A phenylalanine on a helix of Cmr5, a type III-B CRISPR-associated protein from Bacteroidota, lay in the middle of the site covered by an 84-residue minibinder. The structures and binding effects described here all came from a prediction model, so they are plausible estimates and not measurements.

Target sequence: MVTEEEKEEISKKVSFDFEKLKGFISENEDFVKKDASAGIFSLGVLVHLVFSMQQANLGSTPFEKKLKGLHIASRDVERIYTEAVEKINQYSYQNTYKDLREFIADKLSTHKKEIEKMSNQEISFNFVCGLELGRKFKS

Starting binder: MKKEELEKILKEKAKKSPSSIEQKYRLVAADYFVEVVEKKGGNLDDIDLEDKDLKHAVKGYVFLSGLKDMDPKELREKVKKILE

Backbone model:
Amino acid sequence: MVTEEEKEEISKKVSFDFEKLKGFISENEDFVKKDASAGIFSLGVLVHLVFSMQQANLGSTPFEKKLKGLHIASRDVERIYTEAVEKINQYSYQNTYKDLREFIADKLSTHKKEIEKMSNQEISFNFVCGLELGRKFKS
Amino acid sequence: MKKEELEKILKEKAKKSPSSIEQKYRLVAADYFVEVVEKKGGNLDDIDLEDKDLKHAVKGYVFLSGLKDMDPKELREKVKKILE
């Protein structure tokens, strides 16, 4: 049985405020300095939400285990995006994170050539920052 | 400070992280920070404090290390604290 206190706790863990993310990116151009970086950072935020969603609903984070680490290359970016979206759809959160998902897709497609030229270090860095800072953008 | 010394210091600090996941975050941030210093000539002391890539690397490392404030005017002092 899920209590009202448990429902509220779950809701807080999986909540997201897209305006907070956009505000953060705008206020921190020296941190998230270009649109390709913003796309990868935001992908990290989306993946954080998948981890939160899985933790809240399953008590574990199988997507985190599947990633096997935090060092990713440019060739992994589209795959991680696709897999994250599949998990969101699997748990019926596709409308909750729609604006974030579309923002990421736009940045990744628009800046694909730039992303392909980024070092693994820069890609991993932006992704991990999004993973860690994703909790800041909850409602 | 040369990039090789920076790399050694950051990796030693990462080994002292309280958890495996925090160590992984710090290593990712360290790798990027070292790459930025290398691309800018290999010596941290010669890089302009207003350099956008340096700010990016340092600010991210600060966030991932649990330090919440990023004050550009204190950038050099924050770098010293990271390296202590």

That residue, the target's Phe125, met both the second and third helices of the binder. Helix 2 also reached the target loop bearing Leu70 and His71, while helix 3 lay against the loop around Asp30 and Phe31. Each candidate was made from the best design so far, the incumbent, and compared with it.

The first candidate combined E35Q, K52G and G60M, and it ranked far lower. In the starting binder, Glu35 hydrogen-bonded to the target's Ser119, Lys52 grazed Asp30, and Gly60 sat just within reach of Phe31, Phe125 and Cys129. The variant could not be placed reliably on the target. Methionine may have been too large for the space over the glycine, but the three effects could not be separated.

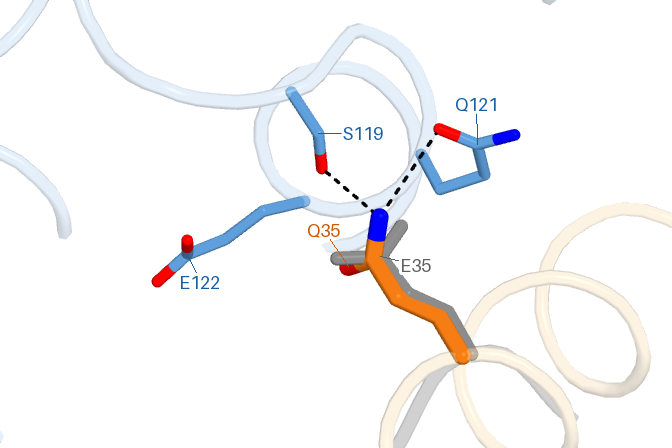
E35Q beside the target's Ser119, Gln121 and Glu122, with the old side chain gray, the new one orange and target residues blue. The close-ups each come from a single predicted structure, whose polar contacts are dashed; the description keeps to bonds found in a majority of the models.

With V28A, on helix 2, predicted affinity decreased sharply. Valine had nestled among the target's His71, Ser124, Phe125 and Val128, whereas alanine reached only Val128. The two missing methyl groups probably left a hollow in the interface.

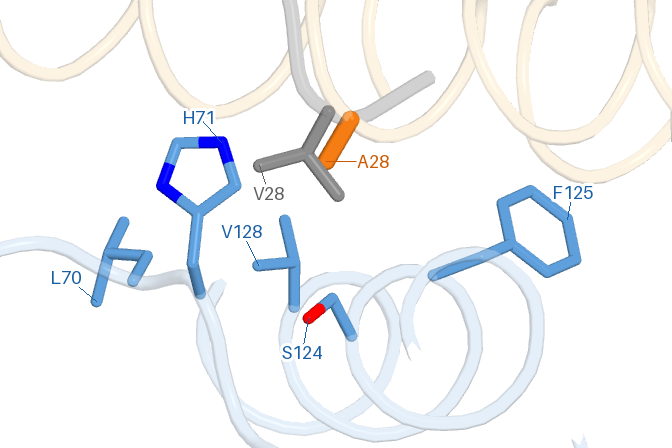
V28A among the target's Leu70, His71, Ser124, Phe125 and Val128.

F63Y, on helix 3, came out about level and was not kept. The binder's phenylalanine had rested against the target's Phe24, Phe31 and Leu133. Tyrosine retained the latter two, and the binder's Leu64 picked up a contact with the target's Phe125. This hydrophobic patch seemed to accept either ring, with no evident benefit from the hydroxyl.

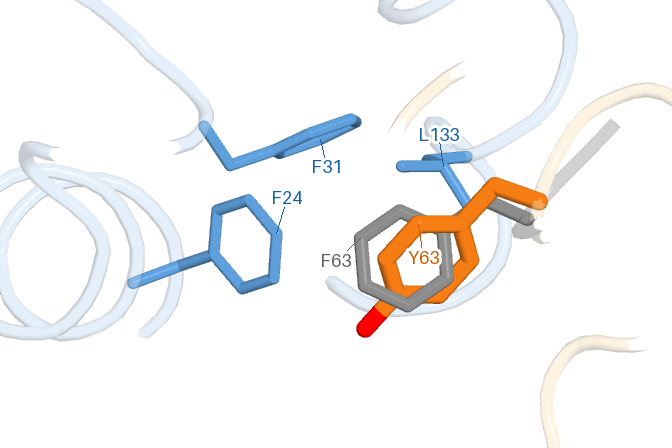
F63Y with the target's Phe24, Phe31 and Leu133.

G60T fell far behind in the prediction. Glycine had left helix 3 lightly touching the target's Phe31, Phe125 and Cys129, and with threonine no convincing complex emerged. A residue with few contacts can matter because it takes up no room. Crowding would explain this result and would also fit the earlier candidate containing G60M.

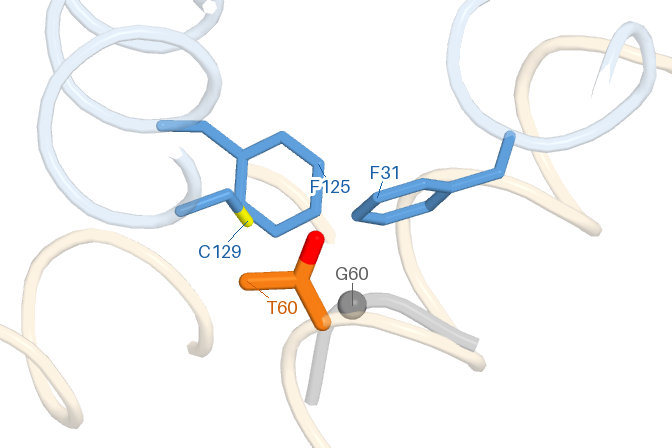
G60T laid onto the incumbent's pose, near the target's Phe31, Phe125 and Cys129.

A29G, Y32H and K59I together ranked far lower. The binder's Ala29 had touched the target's Phe125, Tyr32 had covered Gln121, Glu122 and Phe125, and Lys59 had made a hydrogen bond to Asn28 and a salt bridge to Asp30. The new arrangement was too uncertain to read. Glycine tends to loosen helices, histidine offers a smaller ring, and isoleucine cannot pair with a charge, so any of them could have contributed.

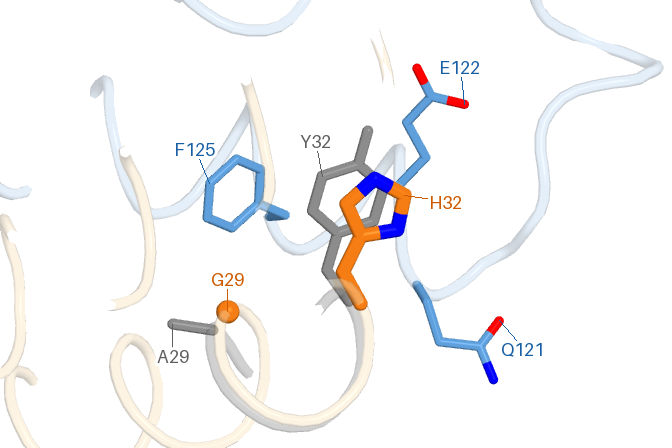
Y32H and A29G superimposed on the incumbent's pose, by the target's Gln121, Glu122 and Phe125.

Predicted affinity decreased with E35R, on helix 2. Like glutamate, arginine hydrogen-bonded to the target's Ser119 and leaned on Gln121, and it added some packing against Ser119. These contacts did not explain the decline.

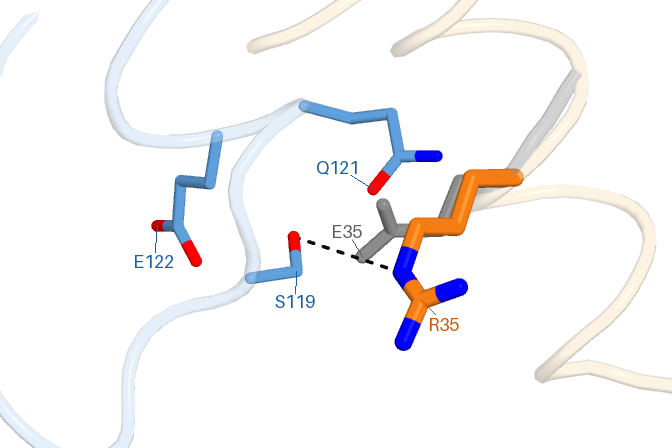
E35R near the target's Ser119, Gln121 and Glu122.

K24V, also on helix 2, came out behind. Lysine had only brushed the target's Leu70, and valine made no lasting contact. Elsewhere, the binder's Tyr25 lost the target's Leu70, Val28 lost His71, and His56 lost its hydrogen bond to Asn126. The binder's Glu35 and Lys68 also came near like charges on the target, Glu122 and Arg135 respectively. The substitution may have shifted how the whole binder sat.

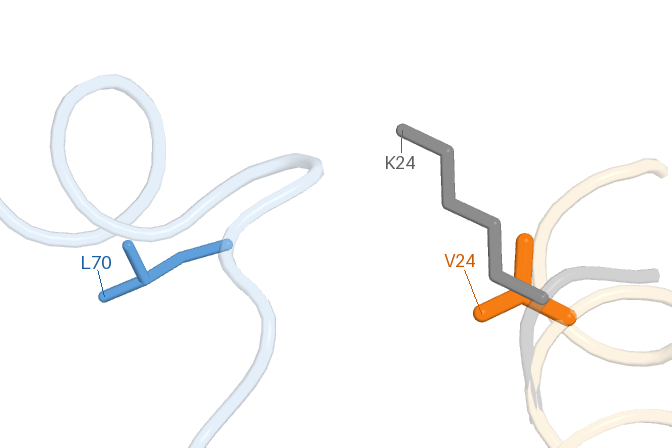
K24V beside the target's Leu70.

K78I ranked higher and became the incumbent. Position 78 lay on helix 4, where neither lysine nor isoleucine held a contact with the target. The interface therefore offered no explanation, although an effect on the binder's own fold was conceivable.

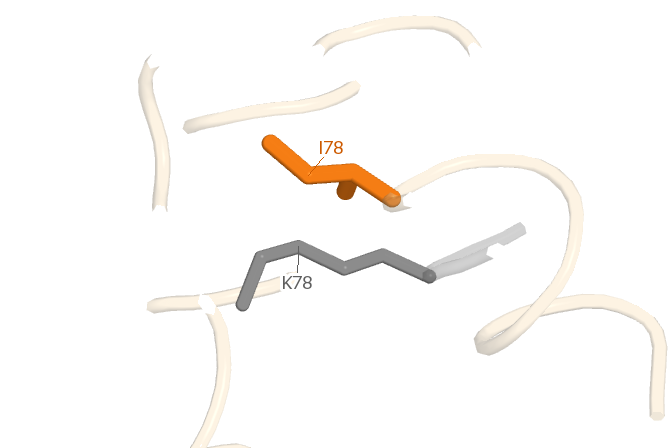
K78I, with no target residue near enough to be drawn.

Made on that background, L64A lowered predicted affinity. Leucine had extended from helix 3 to the target's Val128, Cys129 and Glu132, and alanine kept none of these contacts. The binder's Val28 also parted from the target's Phe125, suggesting that leucine's bulk supported packing beyond its own patch.

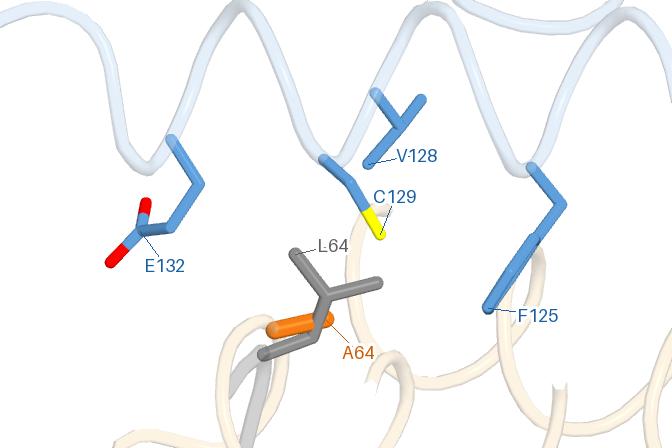
L64A facing the target's Phe125, Val128, Cys129 and Glu132.

Y32V ranked far below the incumbent. Tyrosine had spread across the target's Gln121, Glu122 and Phe125, while the valine variant had no well-defined placement. A short, branched side chain presumably could not replace that broad surface. This single substitution showed the sensitivity of position 32, which the combination containing Y32H had left open.

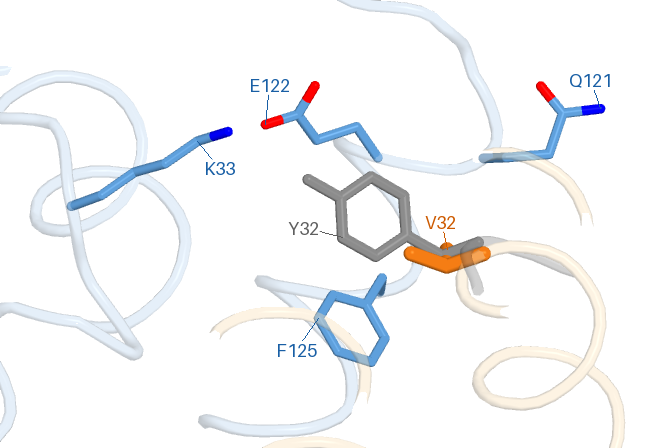
Y32V with the target's Lys33, Gln121, Glu122 and Phe125.

The candidate carrying Y25W, K55W and L64N came out far behind. Previously, the binder's Tyr25 had lain against the target's Leu70, Val128 and Glu132, Lys55 against Asp30, and Leu64 against Val128, Cys129 and Glu132. No dependable binding geometry was found afterward. A penalty for replacing leucine with small, polar asparagine would agree with L64A, but either bulky tryptophan might also have interfered.

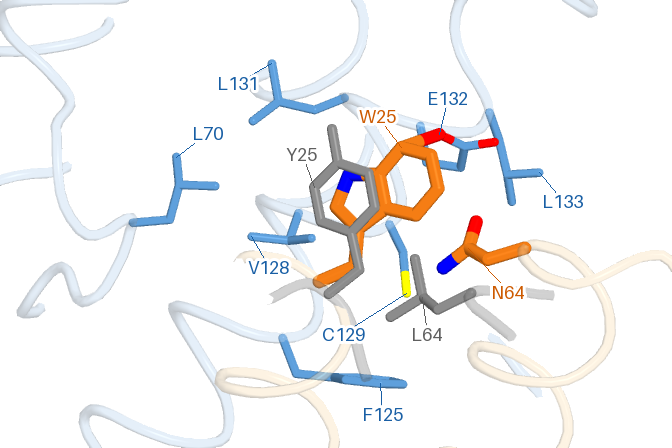
Y25W and L64N amid target residues including Leu70, Val128, Cys129 and Glu132.

E35R was then tried on the incumbent containing K78I, and it again ranked lower. This time arginine touched the target's Ser119 and Gln121 without the hydrogen bond that glutamate made. Since the earlier arginine variant had kept that bond and still fallen behind, its loss could not be the whole explanation.

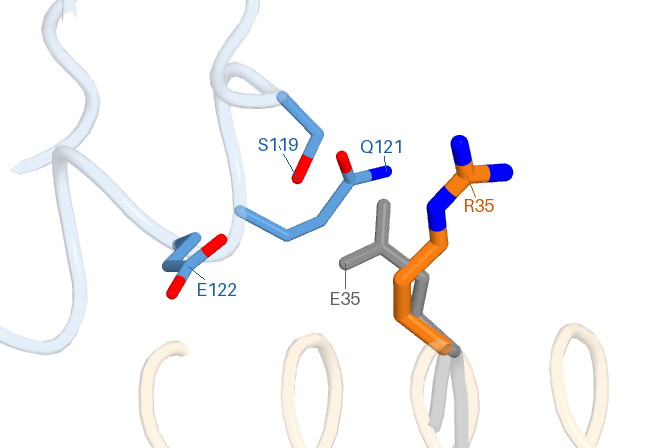
E35R alongside the target's Ser119, Gln121 and Glu122.

V28M brought a large decrease in predicted affinity. In this incumbent, valine contacted the target's Ser124, Phe125 and Val128. Methionine gave up Phe125 and reached Leu70 and His71, so touching more residues did not mean fitting better. Together with V28A, this suggested a space suited to valine's compact, branched shape.

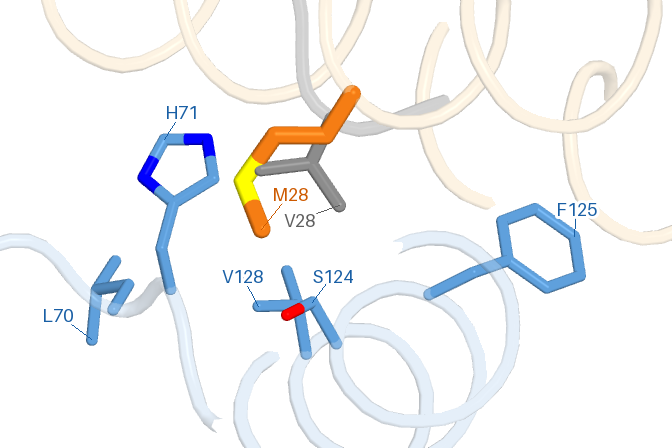
V28M surrounded by the target's Leu70, His71, Ser124, Phe125 and Val128.

I21F, A29L and K55R jointly came out ahead in the prediction, and all three were carried forward. On helix 2, Ile21 had scarcely reached the target's Leu70, whereas phenylalanine settled against both Leu70 and Leu131. The binder's Leu29 kept alanine's contact with the target's Phe125, and Arg55 touched Asp30 more lightly than lysine had.

The surroundings adjusted as well. The target's Leu70 now met the binder's Lys24 and Val28 instead of Tyr25. The binder's Leu64 exchanged the target's Val128 for Leu133, and His56 lost its backbone hydrogen bond with Asp30. Burial of more hydrophobic surface by the new ring was a plausible source of the gain, but none of these substitutions was tested alone.

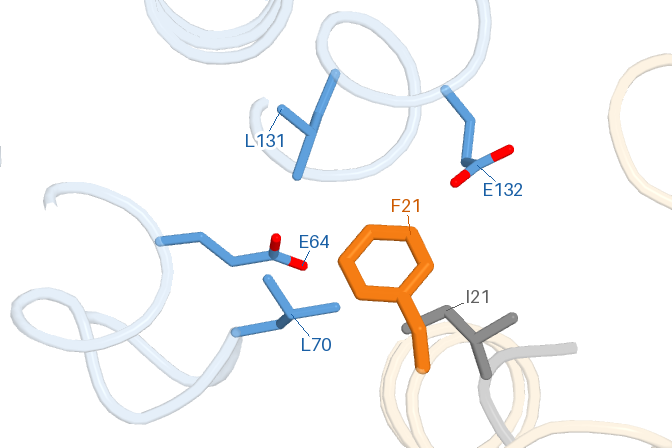
I21F with the target's Glu64, Leu70, Leu131 and Glu132.

E35M ranked lower than this new incumbent. Methionine stayed against the target's Gln121 but lost the hydrogen bond to Ser119, and the binder's Leu64 drew away from the target's Cys129 and Leu133. Taken with the arginine results, this suggested that the polar edge of the site preferred glutamate's carboxylate.

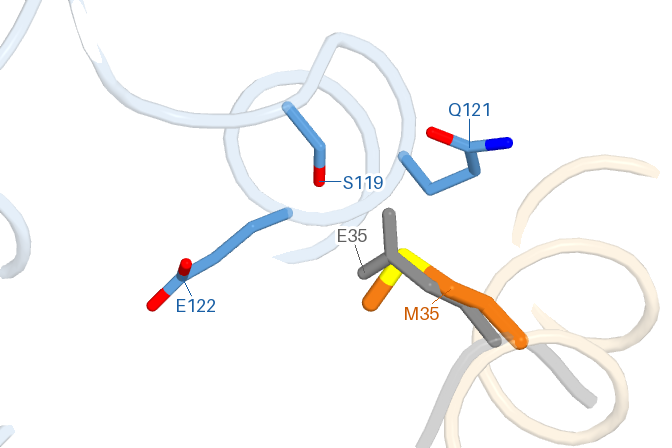
E35M next to the target's Ser119, Gln121 and Glu122.

With H56R, on helix 3, predicted affinity increased, and the substitution was kept. Arginine preserved histidine's hydrogen bond to the backbone of the target's Phe31, along with its packing against Phe31, Lys33 and Phe125. It also brought a positive charge close to that of Lys33, ordinarily a drawback. Farther away, the binder's Phe21 gained a contact with the target's Glu64. The more flexible side chain may have let the binder settle better, but the local contacts did not account for the gain.

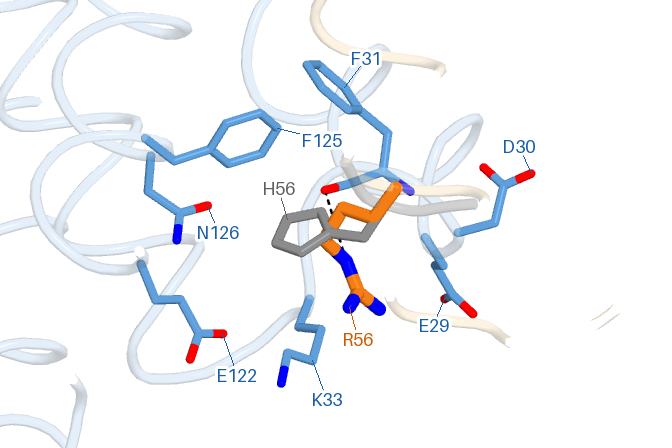
H56R among target residues including Asp30, Phe31, Lys33 and Phe125.

The best design overall thus carried I21F, A29L, K55R, H56R and K78I. It ranked far higher than the starting binder, and its interface was predicted with confidence.

Final binder: MKKEELEKILKEKAKKSPSSFEQKYRLVLADYFVEVVEKKGGNLDDIDLEDKDLRRAVKGYVFLSGLKDMDPKELREIVKKILE

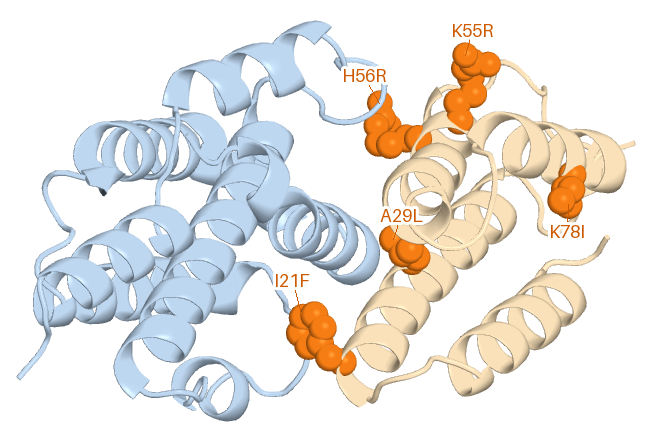
The final complex, with the target pale blue, the binder pale orange and side chains that differ from the start as orange spheres.

Against this target, the predictions favored a closely fitted hydrophobic center with polar partners at its edges. On binder helix 2, that meant compact valine at 28, a broad tyrosine ring at 32 over the target's Gln121, Glu122 and Phe125, and glutamate at 35 beside Ser119. Phenylalanine at 21 and leucine at 29 were favored as part of a group that included Arg55.

On binder helix 3, the predictions favored arginine at 56 reaching the backbone of the target's Phe31, glycine at 60, and leucine's bulk at 64, while either phenylalanine or tyrosine served at 63. The binder's Tyr25 and Lys59, the latter paired with the target's Asp30, remained in the interface but were never varied alone. Away from the target, isoleucine was preferred to lysine at 78. The changes to avoid, as modelled, were shrinking or lengthening Val28, adding bulk at Gly60, cutting back Tyr32 or Leu64, replacing Lys24 with valine, and trading Glu35 for a positive or hydrophobic side chain.